User: The target is a co-chaperone DjlA N-terminal domain-containing protein from Hyphomicrobiales.

Target sequence: MFGILKKMGGAAAKEMKAEYSQNKDFLEAVCAASALVAAADGDIEESERRKVVSIITNHAQLSKLYDANAIEQTAEAMFKRAKDASGRNQLARELDDIKGRADGAQMAEDAYLIALDVAYADGELEPQEEEVLKKIAARLGIDTSKFDF

Starting binder: MTEEERIRRLAKEVVLREFDEYREVMRRDEGGGPSFETFEDFLEHEGVIPDFDDPADERLFLRRAFFFYYAALKRARRQ

Here is the predicted structure of the unmutated complex.
Amino acid sequence: MFGILKKMGGAAAKEMKAEYSQNKDFLEAVCAASALVAAADGDIEESERRKVVSIITNHAQLSKLYDANAIEQTAEAMFKRAKDASGRNQLARELDDIKGRADGAQMAEDAYLIALDVAYADGELEPQEEEVLKKIAARLGIDTSKFDF
Amino acid sequence: MTEEERIRRLAKEVVLREFDEYREVMRRDEGGGPSFETFEDFLEHEGVIPDFDDPADERLFLRRAFFFYYAALKRARRQ
């Protein structure tokens, strides 16, 4: 019996641009989006914060681009900013900065998709979390309506 | 039809065809929890990722499949 072919890392992971690791812009966008989703109904409980930060820190694609300390520190900083409306507005503006880059459209889509992966790994999406994700997609310039079934 | 639209339609078709089997494999929890990476690995194992002459088209296909995967997850939760 022929054995299962050895799987290399997923095609998306292999083809994620190496420049994403040259600075923290991509990591910051993922963490900001995830923090905004977690703060959708206002307060972020400490146990939820720890769970989501752990999911981000251990995310396979981010782990290939950044070391664990950088991921954890960035995630913790974004969750701290998400505690009040001023900080949440700052996080939303971080997303705008990615859209303006020369390769920003692809980076925005990749960041959004990782934030979705994190949100679904945390559990069932609440309606307010879905609404925040819709707003995040809009700020990133992503038209999600063409992917409906 | 543009090549981008063709790739989007191909991605939709692949996700619709493969999503239920993938969910069943992940329900057994043998290869880890559901995620885009495990879905991507599943598609590679099944040999359903189209051959593209241009590597950029393969990357686009996978990105589109990723969007359809989450749309399928959202639909499955409503059912």

Model: Every structure and outcome here is a computational prediction, judged at the binding interface rather than measured.

User: What does R to L at position 63 of the binder do?

Model: It is predicted to weaken binding greatly. R63, in helix 3, rests against the target's Q106 and E109 and forms salt bridges with E109 and D110. Leucine has no charge to offer these acids, which may be why the mutant cannot be placed reliably on the target.

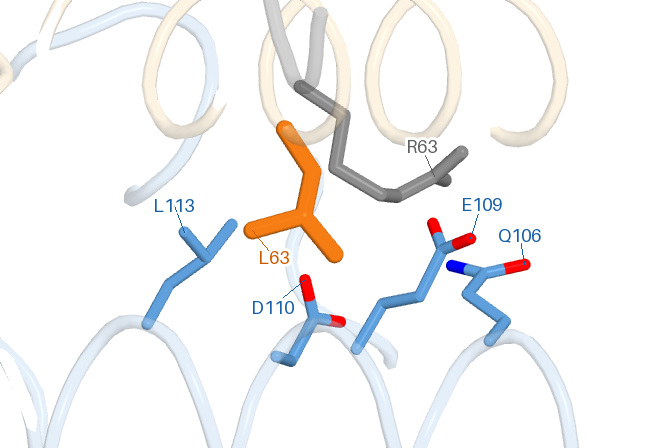
R to L at position 63 is overlaid on the earlier pose, with the old side chain gray, the new one orange, and target Q106, E109, D110 and L113 blue. Here and below, any dashes link polar atoms that lie close in one sampled model; only those that persist from model to model count as bonds in the text.

User: And R to I at position 63?

Model: This also scores far below the start, which remains the incumbent. No dependable binding pose emerges. Isoleucine, like leucine, cannot form salt bridges, suggesting that hydrocarbon bulk is a poor substitute for charge here.

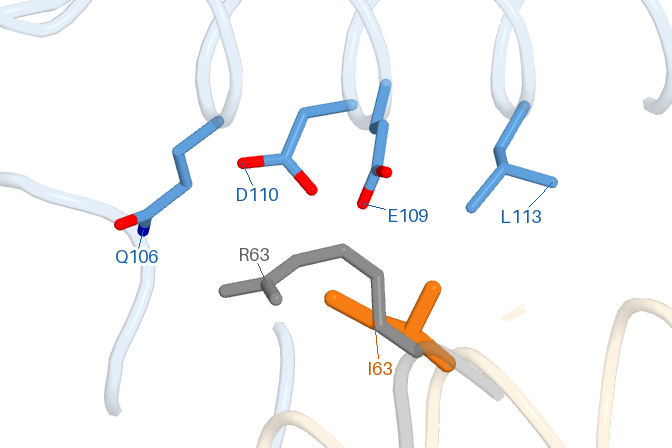
R to I at position 63 is overlaid on the earlier pose beside target Q106, E109, D110 and L113.

User: What about E to D at position 44 with Y to R at position 70?

Model: The pair ranks far lower, and its placement is uncertain. Binder E44, in helix 2, has no regular partner. Y70, in helix 3, lies against target L113, L116, D117 and Y120 and hydrogen bonds to both the side chain and backbone of D117. Losing that ring is the likelier cause, though neither change is tested alone.

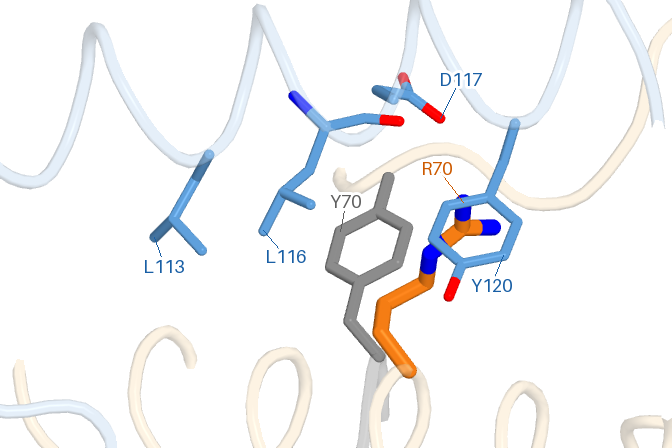
Y to R at position 70 is overlaid on the earlier pose near target L113, L116, D117 and Y120.

User: How does H to E at position 45 fare?

Model: The modelled interaction gets stronger, and this mutant becomes the incumbent. Neither side chain at this helix 2 position holds a consistent target contact in this comparison. Elsewhere, the backbone of binder F36 gains a hydrogen bond to target D117, so the benefit may be indirect.

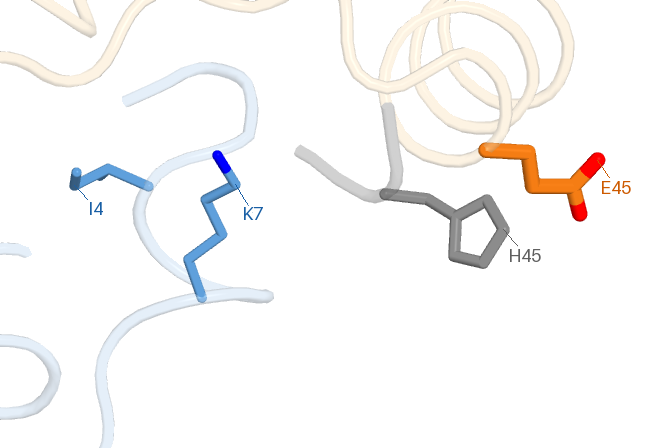
H to E at position 45 is shown with target I4 and K7.

User: What happens with L to D at position 62?

Model: That is computed to be highly unfavorable. L62, in helix 3, only grazes target F2 and G3, yet with aspartate the binder has no convincing pose. Such light contacts do not explain the loss, although aspartate's poor fit in helices could contribute.

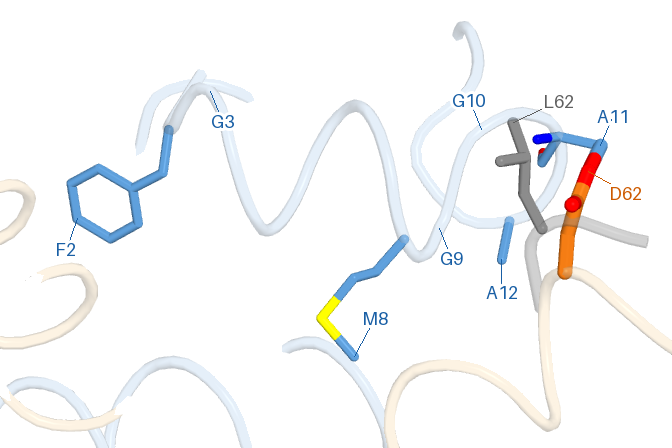
L to D at position 62 is shown with target F2, G3 and M8 through A12.

User: And F to H at position 66?

Model: It scores above the incumbent and is carried forward with E45. F66, in helix 3, leans on target F2 and L113. Histidine keeps the L113 contact and adds a hydrogen bond to target D117, while binder F36 loses its contacts with both. A ring with a polar nitrogen seems to suit this border between a leucine and an acid.

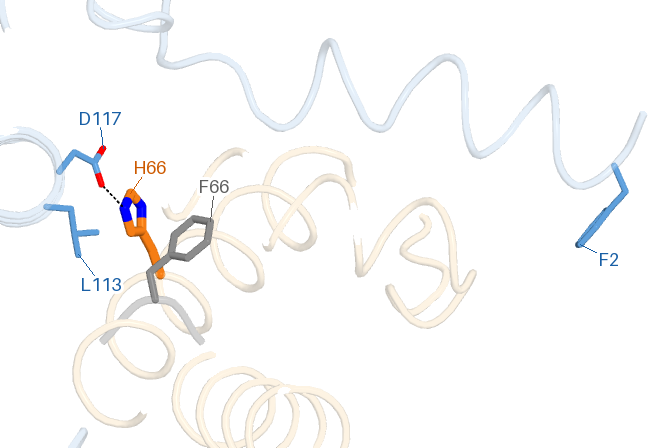
F to H at position 66 is shown with target F2, L113 and D117.

User: What does F to Q at position 67 do?

Model: It is predicted to weaken binding. F67, in helix 3, nestles among target E109, Y112, L113, I142 and F147, whereas glutamine reaches only L113 and F147. Binder R63 picks up target L113, but binder R8 loses F147. A slimmer, polar side chain probably fills this largely hydrophobic pocket less well.

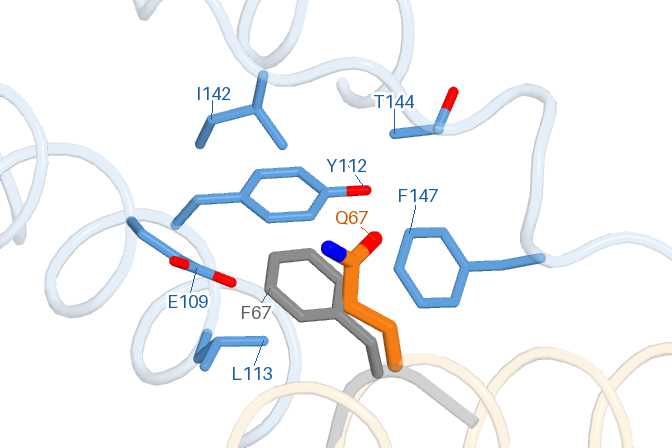
F to Q at position 67 is shown among target E109, Y112, L113, I142 and F147.

User: How about H to M at position 66?

Model: The mutant ranks lower, so H66 stays. Methionine touches target F2 and L113, as phenylalanine does, but gives up the hydrogen bond to D117. A new salt bridge between binder E44 and target K6 apparently fails to compensate.

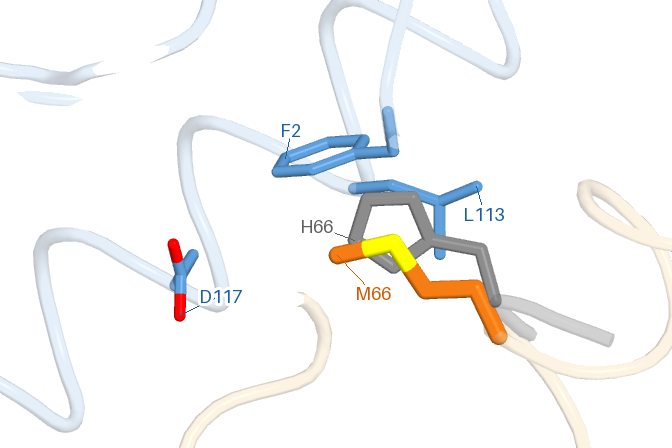
H to M at position 66 is shown with target F2, L113 and D117.

User: What about L to G at position 16 with G to K at position 33?

Model: Together they are predicted to strengthen binding, and both join the incumbent. L16, in helix 1, presses on target F149, which glycine hardly reaches. Position 33, in a loop, has no lasting contact either way.

The binder shifts: its K12 hydrogen bonds to the backbone of target D148, its V15 meets F149, and its R59 meets M16, while its Y70 stops packing against D117. Removing the leucine may let helix 1 settle against the target's tail, but neither change can be credited alone.

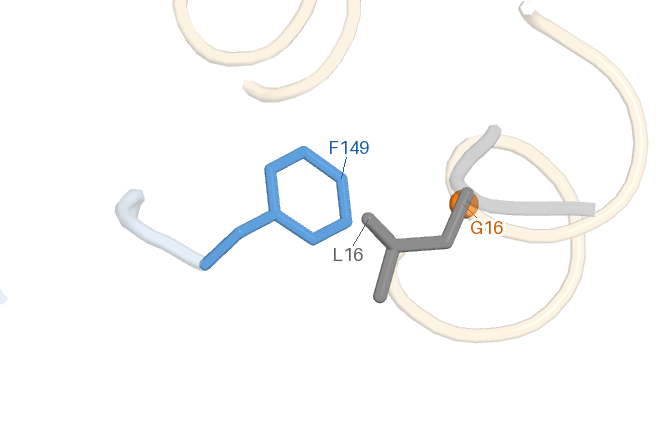
L to G at position 16 is shown beside target F149.

User: And E to F at position 40?

Model: It scores about level with the incumbent and is not kept. E40, in helix 2, has no stable partner, while phenylalanine lies against target G3 and K6. That added contact near the target's N-terminus seems to count for little.

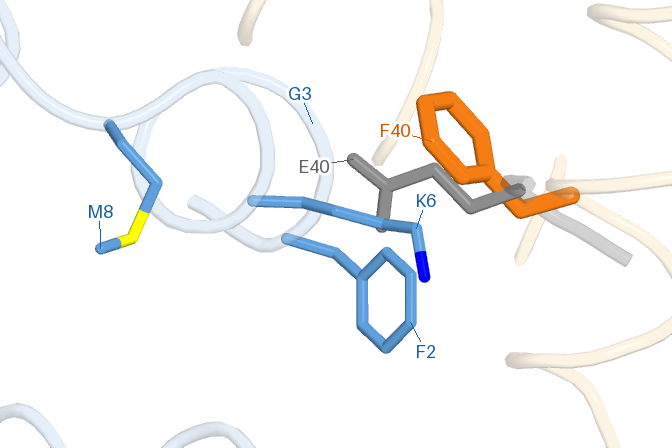
E to F at position 40 is shown with target F2, G3, K6 and M8.

User: What comes of E to R at position 37 with E to A at position 40?

Model: The modelled interaction is essentially unchanged, so the incumbent stands. Both sites are in helix 2. Residue 37 merely brushes target A60 with either charge, and A40 gains contact with target I4 to no evident advantage.

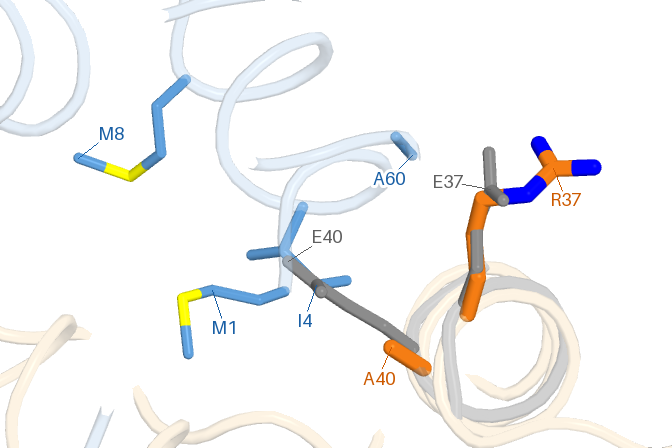
E to R at position 37 and E to A at position 40 are shown with target M1, I4, M8 and A60.

User: How about H to N at position 66 with Y to K at position 70?

Model: The modelled interaction gets much weaker. Asparagine loses histidine's hold on target L113 and D117. Lysine gives up tyrosine's packing on target L116 and Y120 and its hydrogen bonds to D117, and just skims target D41. The pose moves, and binder K12 and V15 release the target's tail. Losing both rings plausibly unseats helix 3, though their shares cannot be separated.

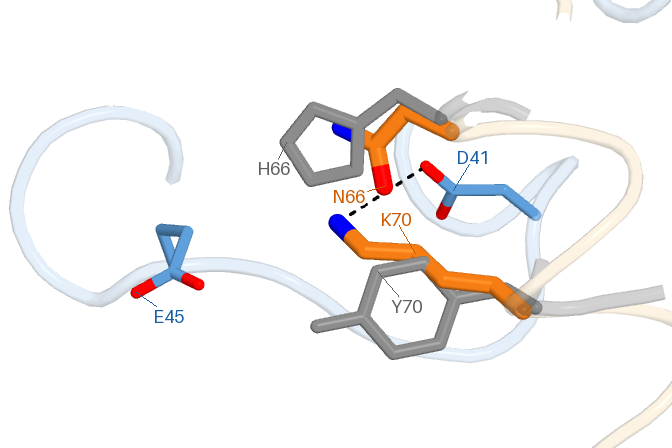
H to N at position 66 and Y to K at position 70 are shown near target D41 and E45, with the old binder overlaid on the new pose.

User: What does R to W at position 8 do?

Model: It is computed to be roughly neutral, and R8 stays. This helix 1 arginine contacts target K146 and F147 and hydrogen bonds to the K146 backbone. Tryptophan retains only F147. Gains elsewhere may offset that, as binder E58 meets target A12 and binder R59 forms a salt bridge with target E15.

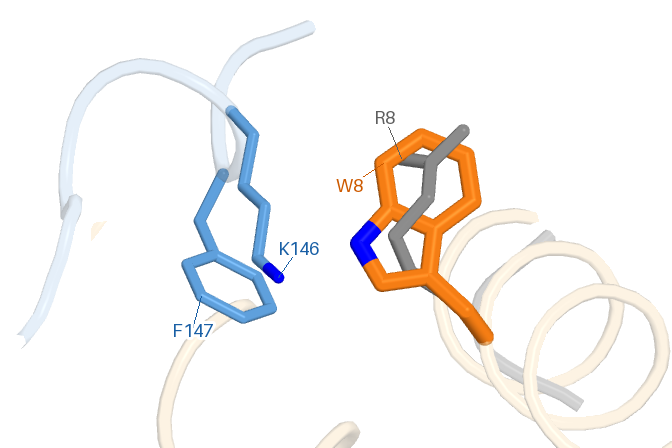
R to W at position 8 is shown with target K146 and F147.

User: And E to W at position 44?

Model: The mutant ranks alongside the incumbent without replacing it. Tryptophan reaches target K7, where glutamate has no persistent contact. Again, extra packing between helix 2 and the target's N-terminal stretch brings no clear benefit.

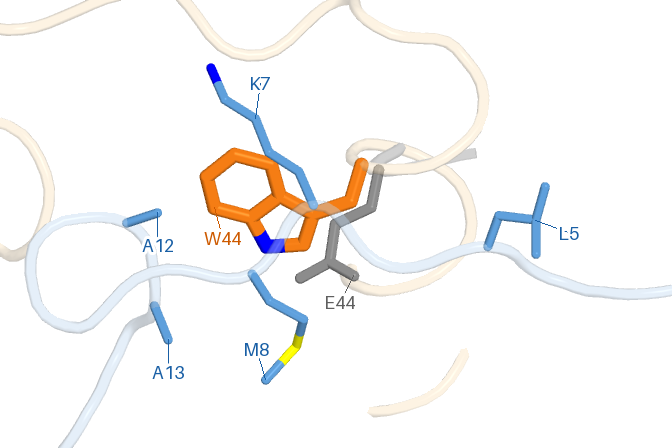
E to W at position 44 is shown with target L5, K7, M8, A12 and A13.

User: What happens with H to R at position 66?

Model: It scores below the incumbent. Arginine keeps the contact with target L113, forms a salt bridge with D117 and hydrogen bonds to Q61. However, the binder repositions, gaining contacts with target A13 and K14 while its R59 leaves M16 and its A72 leaves F149. Engaging D117 is evidently not enough, and the longer side chain may fit only at a cost elsewhere.

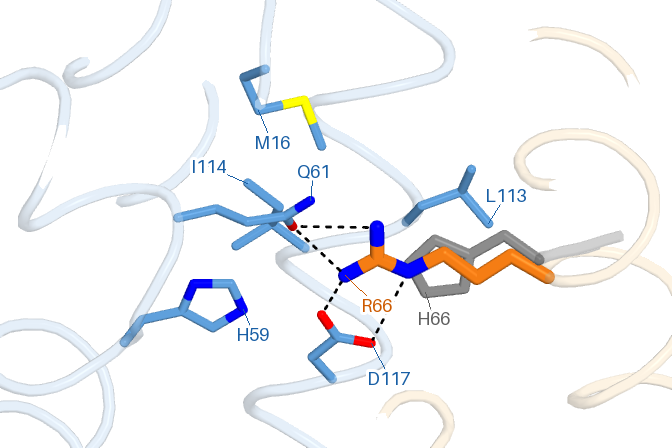
H to R at position 66 is shown with target M16, Q61, L113 and D117.

User: What about L to F at position 62 with H to N at position 66?

Model: This pair is computed to be unfavorable. Neither residue at 62 engages the target consistently. N66 touches target L113 but lacks the hydrogen bond to D117. Binder Y70 regains packing on D117, while binder R8 loses packing on K146. The missing hydrogen bond is a plausible cause, but a cost from F62 cannot be excluded.

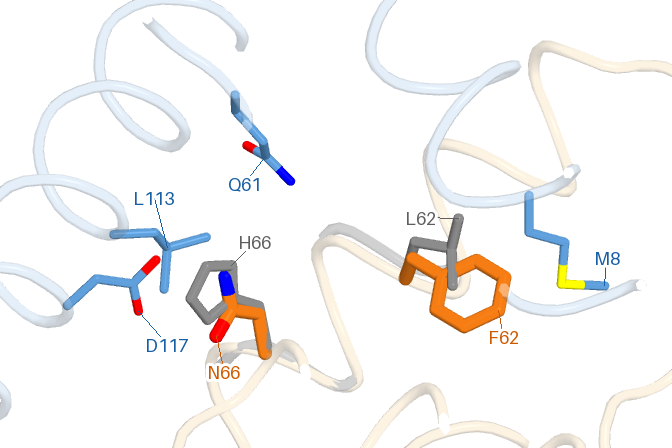
L to F at position 62 and H to N at position 66 are shown with target M8, Q61, L113 and D117.

User: And D to V at position 41 with R to L at position 77?

Model: Predicted binding stays about the same, so neither is kept. In helix 2, V41 meets target I4 and M8, where aspartate has no regular partner. In helix 3, residue 77 trades target Y120 for E124. The pose shifts, bringing binder E37 against target M8 and binder E40 against A13 and K14, while binder R59 leaves M16. The gains and losses may simply cancel.

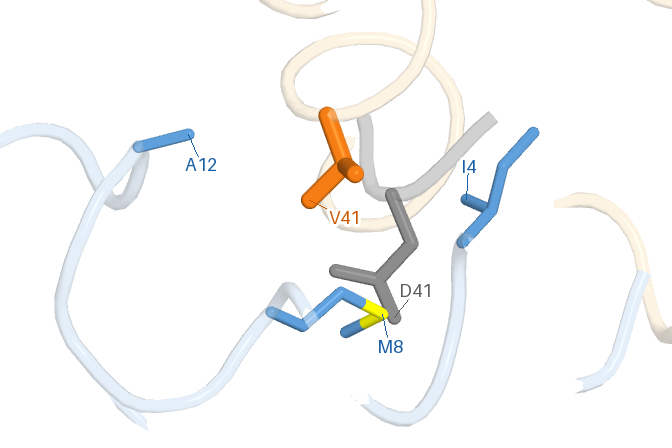
D to V at position 41 is shown with target I4, M8 and A12.

User: Which design ranks highest overall?

Model: The incumbent, which scores far above the start and has a confidently predicted interface. It carries L to G at position 16, G to K at position 33, H to E at position 45 and F to H at position 66.

Its sequence is: MTEEERIRRLAKEVVGREFDEYREVMRRDEGGKPSFETFEDFLEEEGVIPDFDDPADERLFLRRAHFFYYAALKRARRQ

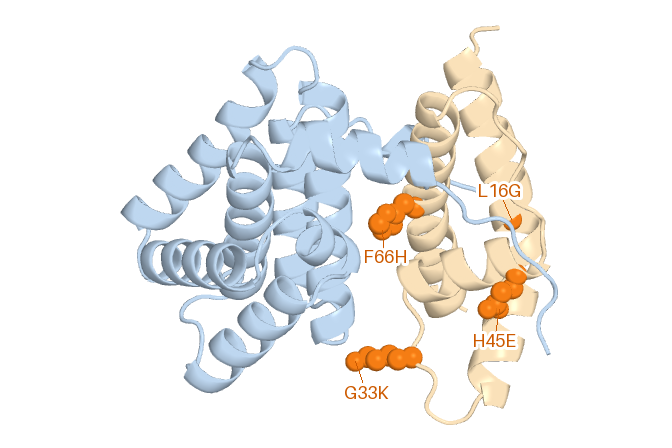
The final complex shows the target in pale blue and the binder in pale orange, with side chains that differ from the start as orange spheres.

User: What does this target want from a binder?

Model: The predictions favor an interface carried by binder helix 3. They prefer a positive arginine at 63 beside target E109 and D110, and an aromatic ring at 67 among target Y112, L113, I142 and F147. Tyrosine at 70 and histidine at 66 each combine packing with hydrogen bonding to target D117. Around the target's tail, from K146 to F149, binder R8 and K12 supply hydrogen bonds to the backbone, while V15, F68, A71 and A72 supply nonpolar surface. Glycine at 16 with lysine at 33 is favored as a pair. So is glutamate at 45, which touches target L5 in the final model.

The predictions argue against leucine or isoleucine at 63, aspartate at 62, glutamine at 67, and phenylalanine, methionine or arginine at 66. Asparagine at 66 and long positive side chains at 70 also look unfavorable, though they appear only in paired changes. Extra hydrophobic contact from binder positions 40, 41 and 44 offers little predicted gain.